The target was an amidohydrolase from Pseudonocardiaceae, possibly a single domain of it.

Target sequence: MMSQFATVLRENIETTQRHLTAAQEAGHPFEVHLHSARLMDLLDRAASNGVDTTGWVPEAALAAATANCA

Starting nanobody binder, numbered sequentially along the chain: EVQLVESGGGLVQPGGSLRLSCAASDYSLSTMRVGWYRQAPGKGREFVAAIFRSGLIVYADSVKGRFTISRDNSKNTVYLQMNSLRAEDTAVYYCAARGYGSTGQAYWGQGTQVTVSS

The predicted pose of the binder on its target:
Amino acid sequence: MMSQFATVLRENIETTQRHLTAAQEAGHPFEVHLHSARLMDLLDRAASNGVDTTGWVPEAALAAATANCA
Amino acid sequence: EVQLVESGGGLVQPGGSLRLSCAASDYSLSTMRVGWYRQAPGKGREFVAAIFRSGLIVYADSVKGRFTISRDNSKNTVYLQMNSLRAEDTAVYYCAARGYGSTGQAYWGQGTQVTVSS
Repeated sequence: MMSQFATVLRENIETTQRHLTAAQEAGHPFEVHLHSARLMDLLDRAASNGVDTTGWVPEAALAAATANCA
Repeated sequence: EVQLVESGGGLVQPGGSLRLSCAASDYSLSTMRVGWYRQAPGKGREFVAAIFRSGLIVYADSVKGRFTISRDNSKNTVYLQMNSLRAEDTAVYYCAARGYGSTGQAYWGQGTQVTVSS
């Protein structure tokens, strides 16, 4: 059972992933950068607060986000 | 201003190992996301590995199981241990560090050459 904090973080991460995918499909490089940065910030915030984010974001998607916004 | 200096590159035979270092001055890497990128001649820059402020680690598929990223906060240094090196790992390796937030910029080192050849 996830905490309310972790549930809200997971929802924000899922929303950010959808926005990132949409930006990639639309060819909007500024938005791709913005959503990639936000995704990494949210995952980092979750980990800093002891939330296990294993399996929340496909490894390939996280690697791509890191590459897009190094 | 953050300045990053990579070191540890060189010539090594296939199957060999190297450890790259990325040291920073004037700013703590413990508050940043630090990553390694590489660029082979005539190719675009490729992501290799990153370590997040929290300690979360991400690897590119091509290096997973062979490379290990780590951080020593007491030395303000991030390392890339490269094992089982292959010819396709030949590239200039760059260290990059980025603060958090959508408006932060990445700071890049000048790169260190890694050559894997018989």

All structures and binding effects here were computed, and experiments would be needed to confirm them.

## Round 1

The binder substitutions A50→G and R98→F were computed to be unfavorable relative to the parent sequence, meaning the best design so far, and were dropped. In CDR2, A50 had grazed target T66, while R98 in CDR3 had rested against target C69 and A70, at the end of the chain. The variant could not be placed reliably, so its contacts were unknown.

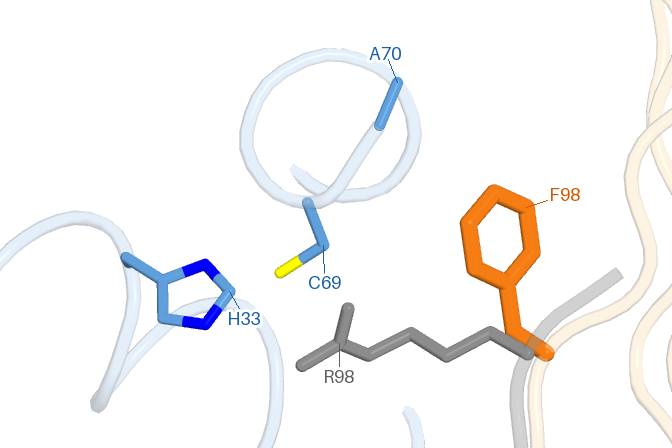
R98→F near target H33, C69 and A70, with the old side chain in gray, the new one in orange and target residues in blue. Throughout, dashed lines are the polar contacts of just the one model drawn; only those that persist from model to model count as bonds in the text.

## Round 2

A96→Y with R98→Y was computed to be strongly unfavorable. Both CDR3 positions had faced target A70, though A96 only brushed it. No dependable binding mode emerged, perhaps because the bulky rings crowded the target's terminus.

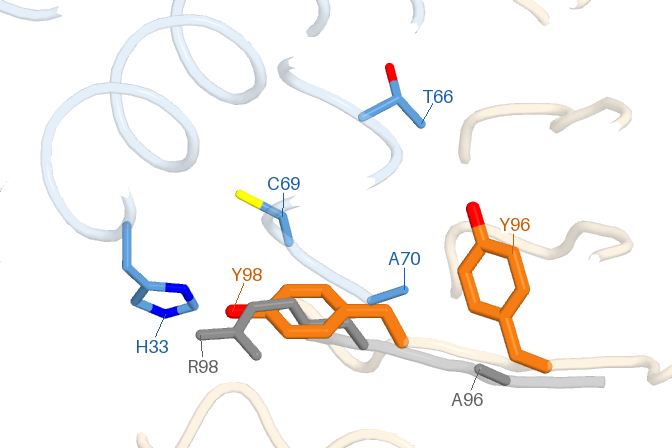
R98→Y and A96→Y with target H33, T66, C69 and A70.

## Round 3

Together, Y100→L, S102→P and A106→Y in CDR3 gave an unfavorable computed result. Y100 had lain against target D41 and D44, hydrogen-bonding to the latter. Leucine, which has no hydroxyl, touched target D44 and R45 instead. P102 made no lasting contact, and Y106 only skimmed the target. Binder R33 and R98 gained salt bridges, but CDR2 lost interactions with target D44, including the R53 salt bridge, which may have outweighed them.

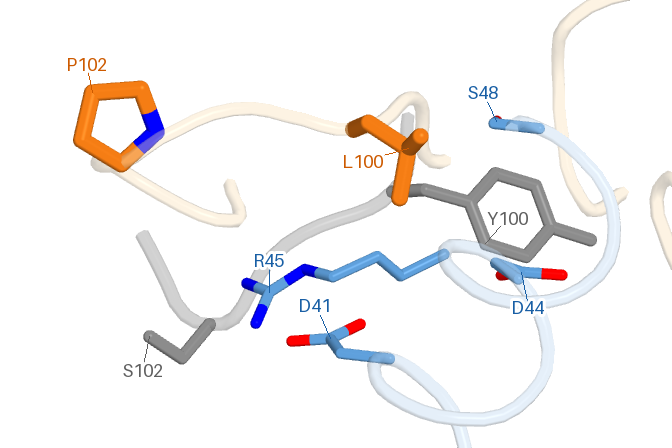
Y100→L and S102→P by target D41, D44, R45 and S48, with the old binder overlaid on the new pose.

## Round 4

A50→N plus G101→N was computed to be roughly neutral, and the parent sequence stayed. The larger N50 made fuller contact with target T66, while position 101 lost its faint touch on target D41. Binder R33 traded its salt bridge to target D41 for a hydrogen bond to the target's C69 backbone, so gains and losses may have cancelled.

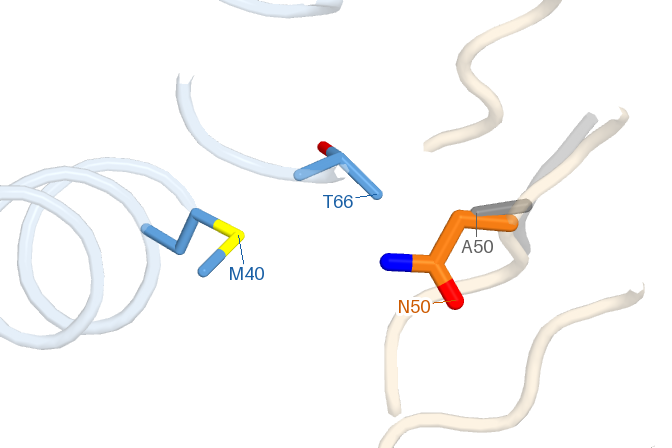
A50→N beside target M40 and T66.

## Round 5

The calculation found F52→H with R53→N, both in CDR2, highly unfavorable. F52 had covered target M40 and D44, and R53 had paired with the negative charge of D44. The variant had no trustworthy pose, plausibly because it gave up both a hydrophobic ring and a positive charge.

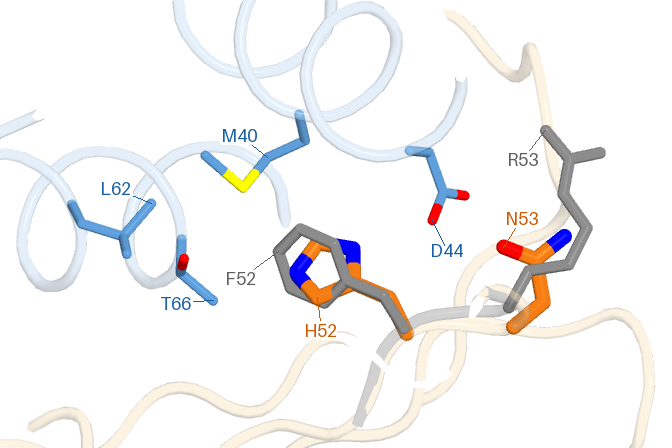
F52→H and R53→N with target M40, D44, L62 and T66.

## Round 6

F52→Y, S54→T and G101→A were computed to be very unfavorable as a set. Binder S54 had nestled among target D44, A47 and S48, hydrogen-bonding to D44 through both side chain and backbone. Each substitution added little bulk, yet the complex could not be modelled with confidence, hinting at a tight fit around CDR2.

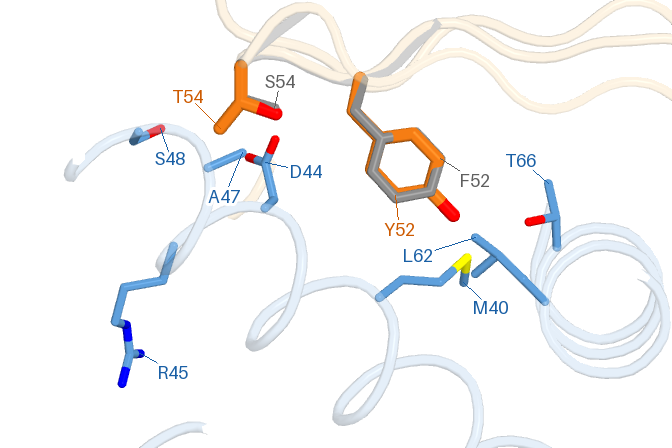
F52→Y and S54→T near target M40, D44, A47 and S48, with the variant overlaid on the earlier design's pose.

## Round 7

The combination of S54→R, R98→Q and Y100→W was computed to be unfavorable. It enlarged both residues that had hydrogen-bonded to target D44 and removed the positive charge beside target A70. With the pose uncertain, no single cause stood out.

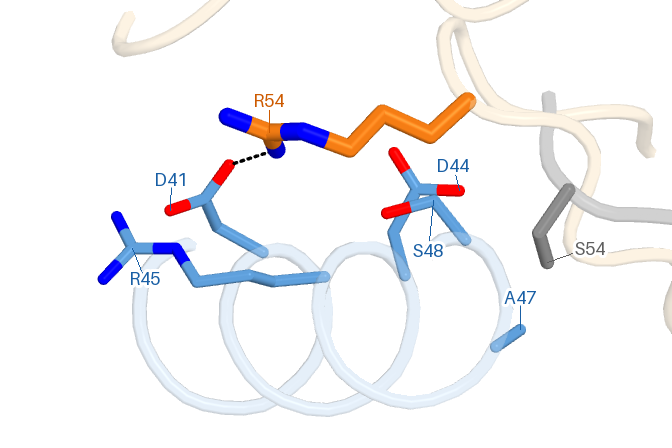
S54→R with target D41, D44, R45, A47 and S48.

## Round 8

G99→R, Y100→F and T103→I in CDR3 were computed to be strongly favorable, and the variant became the parent sequence. F100 lost the hydroxyl's hydrogen bond but spread across target D41, D44 and R45, probably against the carbon portions of their side chains. Position 103, previously unengaged, now touched target L34 and made a backbone hydrogen bond to target H33. R99 had no lasting contact.

Elsewhere, binder R53 settled against target D44 and hydrogen-bonded to S48, and binder R33 bonded to the target's C69 backbone, while R98 lost packing against target A70. The gain could not be assigned to any one substitution.

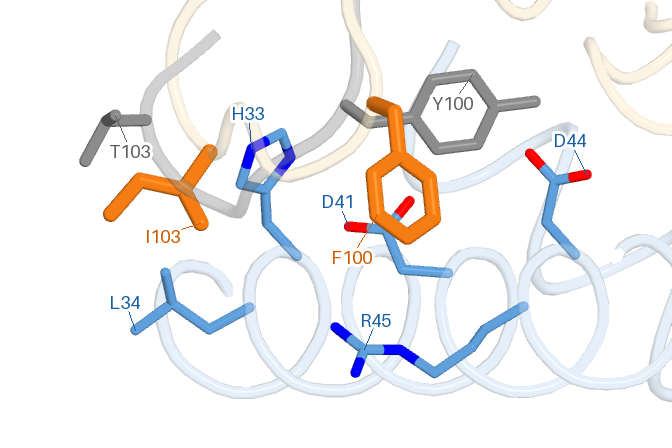
Y100→F and T103→I with target H33, L34, D41, D44 and R45.

## Round 9

Pairing F52→I with F100→Y was computed to be highly unfavorable. The flat ring over target M40 gave way to a branched side chain, and the hydroxyl returned near target D44. No reliable pose was found to show which mattered more.

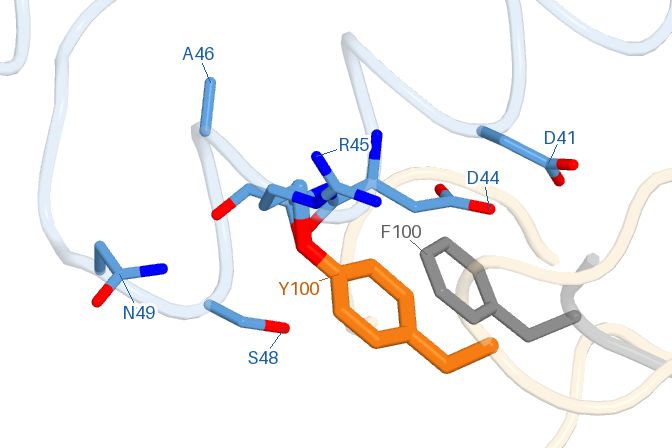
F100→Y near target D41, D44, R45 and S48.

## Round 10

For R33→F in CDR1 with F100→Y, the computed effect was unfavorable. F33 kept target M40 and touched T66 and C69, but could not reproduce arginine's hydrogen bonds to the target's C69 and A70 backbone. Y100 retained only target D44, against which binder F52 and R53 no longer packed. New hydrophobic contacts apparently did not compensate.

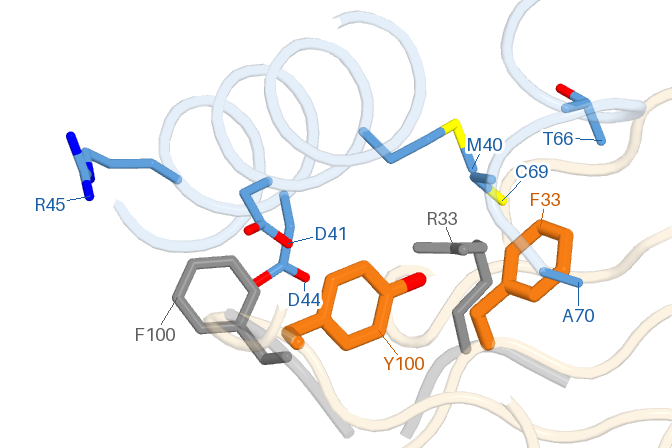
R33→F and F100→Y with target M40, D41, D44, R45, T66, C69 and A70.

## Round 11

S54→I with F100→Y was computed to be very unfavorable. Isoleucine removed the hydroxyl that had bonded to target D44 and added bulk near target A47 and S48. The pose was again unresolved, consistent with a need for a small residue at binder position 54, although Y100 may have contributed.

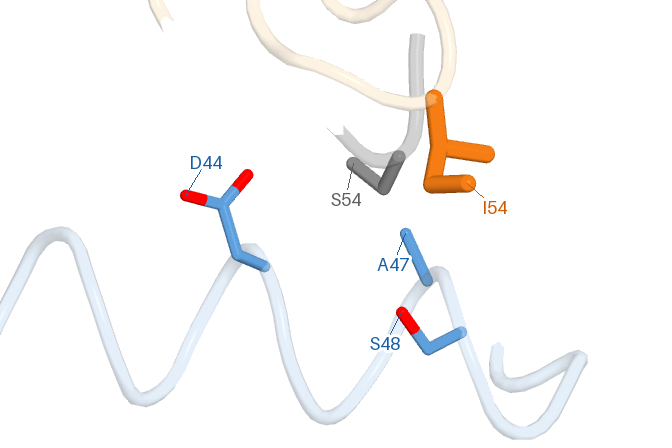
S54→I beside target D44, A47 and S48.

## Round 12

R33→P, F100→P and I103→P had a strongly unfavorable computed effect. These positions had engaged the target around M40, D44 and L34, respectively. Proline restricts the backbone and lacks an amide hydrogen, so it may have distorted the loops, and no credible placement remained.

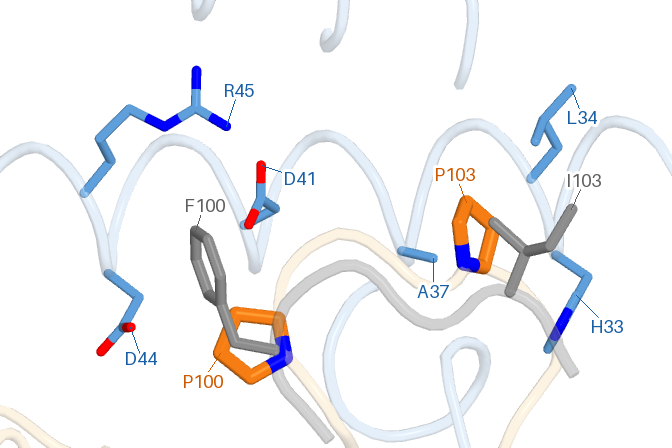
I103→P and F100→P with target H33, L34, A37, D41, D44 and R45.

## Round 13

I103→T with Q105→P was computed to be favorable, and both entered the parent sequence. Threonine, the starting residue, kept isoleucine's contact with target L34 and the backbone hydrogen bond to target H33, so neither required isoleucine. Position 105 had no persistent contact before or after. The contacts did not explain the gain, though proline may have stiffened CDR3 in a useful shape.

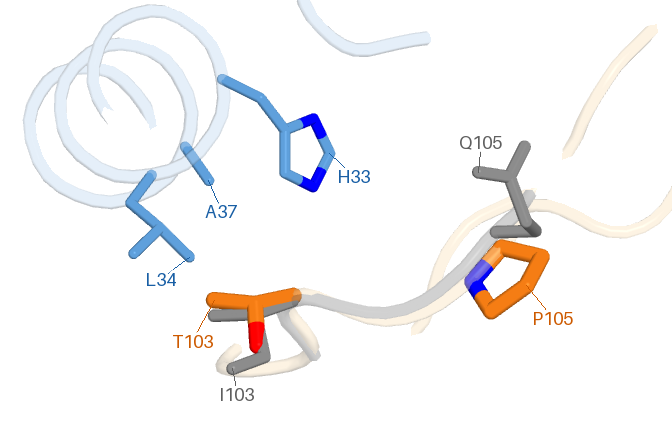
I103→T and Q105→P with target H33, L34 and A37.

## Round 14

R98→F and G101→K were together computed to be highly unfavorable. F98 lay against target C69 and A70 but lost arginine's hydrogen bond to the A70 backbone. K101 kept glycine's backbone bond to target D41 without adding a salt bridge. Binder S54 and F100 also lost packing, suggesting a disturbance beyond the substituted sites.

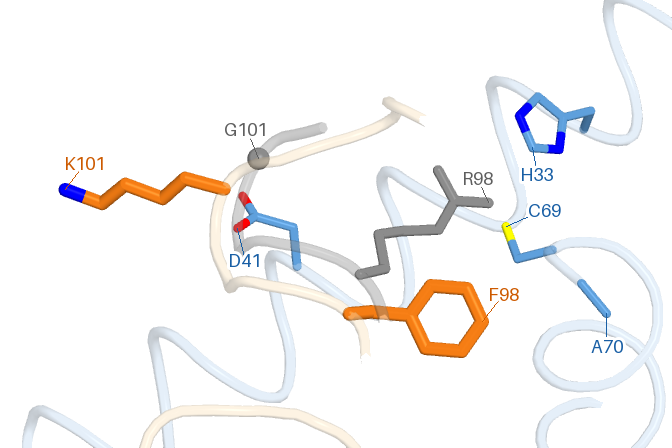
R98→F and G101→K with target H33, D41, C69 and A70.

## Round 15

The computed outcome of R98→S with S102→A was very unfavorable. The short S98 scarcely reached target A70, and the hydrogen bond there disappeared. Position 102 kept a light touch on target A37 but lost the one on D41, while binder R53 and S54 let go of target S48. Arginine's reach and hydrogen-bond donors both seemed useful at position 98.

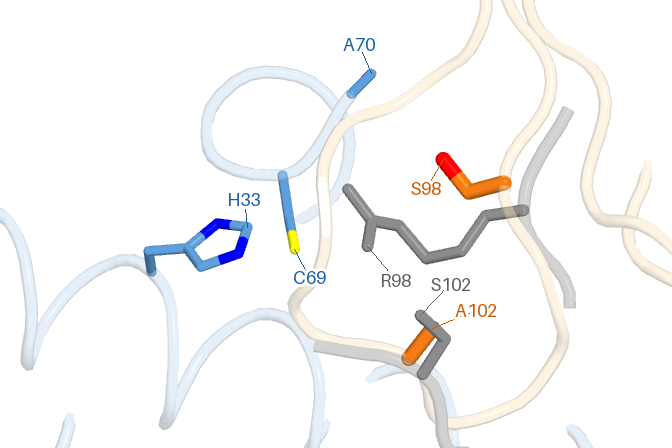
R98→S and S102→A with target H33, C69 and A70.

## Round 16

R33→F, V34→T and T103→I were computed to be unfavorable. F33 left target M40 for T66, C69 and A70, and binder R98 lost its hydrogen bond to the A70 backbone, possibly because the ring intruded there. Binder F47 and V58 also lost target A63. Binder position 34 stayed unengaged, and position 103 kept its contacts.

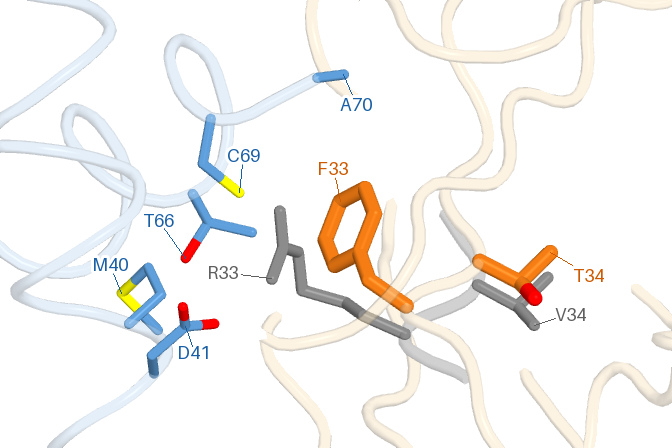
R33→F and V34→T with target M40, D41, T66, C69 and A70.

## Round 17

Introducing F100→D, G101→Y and T103→N was computed to be strongly unfavorable. D100 made no sustained contact, perhaps repelled by target D41 and D44, and N103 lost target H33 and L34. Y101 lay across target A37, M40, D41 and D44 and hydrogen-bonded to D44, but this extensive contact did not rescue the variant.

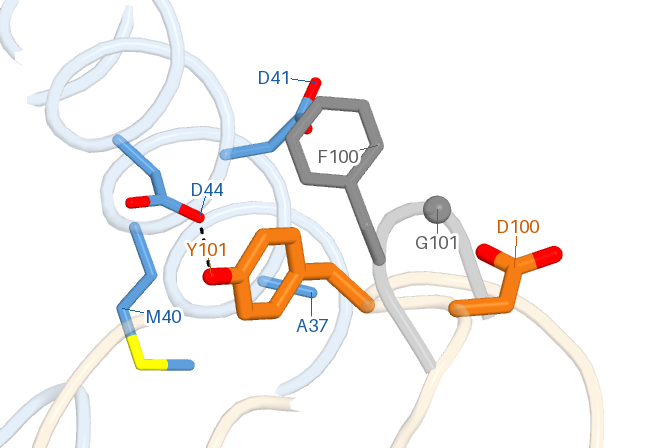
G101→Y and F100→D by target A37, M40, D41 and D44, with the old binder overlaid on the new pose.

## Round 18

F100→E with A106→L was computed to be highly unfavorable. Like aspartate, E100 failed to engage the target's acidic patch, while L106 simply preserved alanine's contact with target A70. Binder R33 gained a salt bridge to target D44 as R53 lost its own, and F52 and S54 also lost interactions there, echoing round 3.

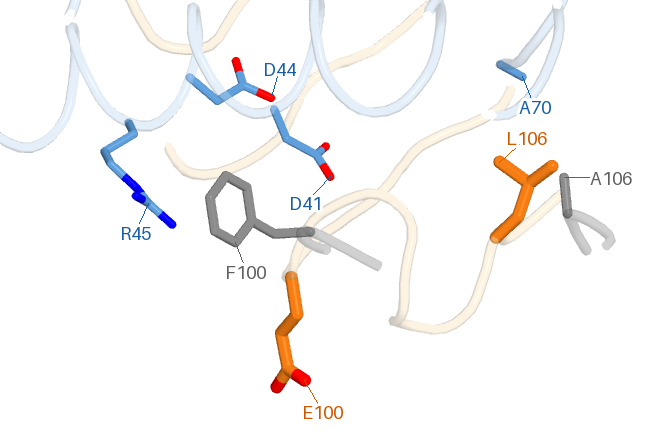
F100→E and A106→L with target D41, D44, R45 and A70.

## Round 19

S28→T, M32→R and F100→G were computed to be very unfavorable. Neither CDR1 position held the target before or after. G100 lost all the ring's contacts, suggesting that missing surface, and not just negative charge, was costly here. Binder R98 gained a salt bridge to target D41 but lost its bond to A70, and binder Y37 lost its bond to the target's T66 backbone.

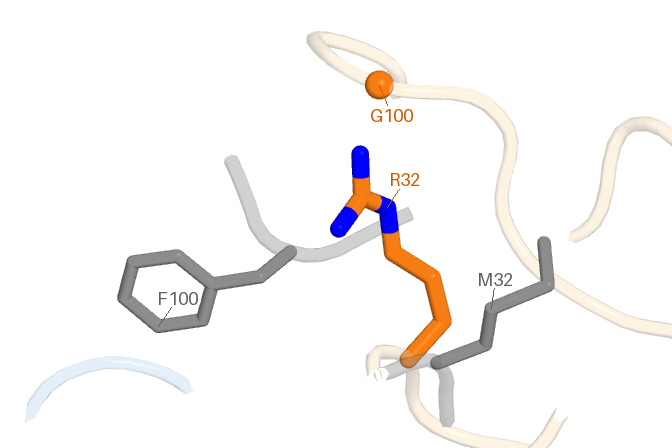
F100→G and M32→R, with the old binder overlaid on the new pose and no target residue close enough to draw.

## Final design and target preferences

The best design came from round 13 and differed from the start by G99→R, Y100→F and Q105→P. Its interface was confidently modelled, and its predicted binding was far more favorable than that of the starting nanobody.

Final sequence: EVQLVESGGGLVQPGGSLRLSCAASDYSLSTMRVGWYRQAPGKGREFVAAIFRSGLIVYADSVKGRFTISRDNSKNTVYLQMNSLRAEDTAVYYCAARRFGSTGPAYWGQGTQVTVSS

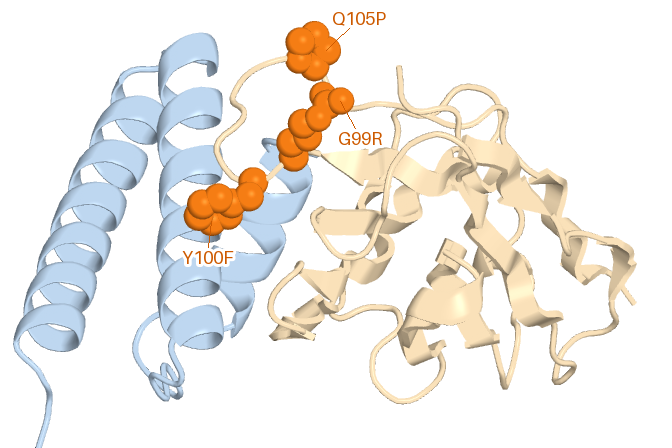
The whole final complex, with the target in pale blue, the binder in pale orange and side chains that differ from the start as orange spheres.

The predictions favored a binder centred on the target helix running from H33 to S48, especially D44. In CDR2, this meant hydrophobic F52 over target M40, positively charged R53 paired with D44, and small, polar S54 hydrogen-bonding beside it. In CDR3, they favored a phenylalanine ring at position 100 across target D41, D44 and R45, with the backbones of G101 and T103 bonding to target D41 and H33. R99 and P105 accompanied the gains without lasting contacts of their own.

The predictions also favored keeping binder R33 against target M40 and the long donor R98 at the target's terminal A70. Binder Y37, F47, V58 and W108 covered the target's L62 to A70 stretch, and binder K64 paired with target E59, although none of these was varied.

Substitutions always came in groups, so individual preferences remained inferences. The computed trends argued against acidic or small residues at binder position 100, restoring its hydroxyl, enlarging S54, placing prolines at contact positions, and replacing F52, R33 or R98. New contacts were not predicted to help when CDR2 lost its hold on target D44.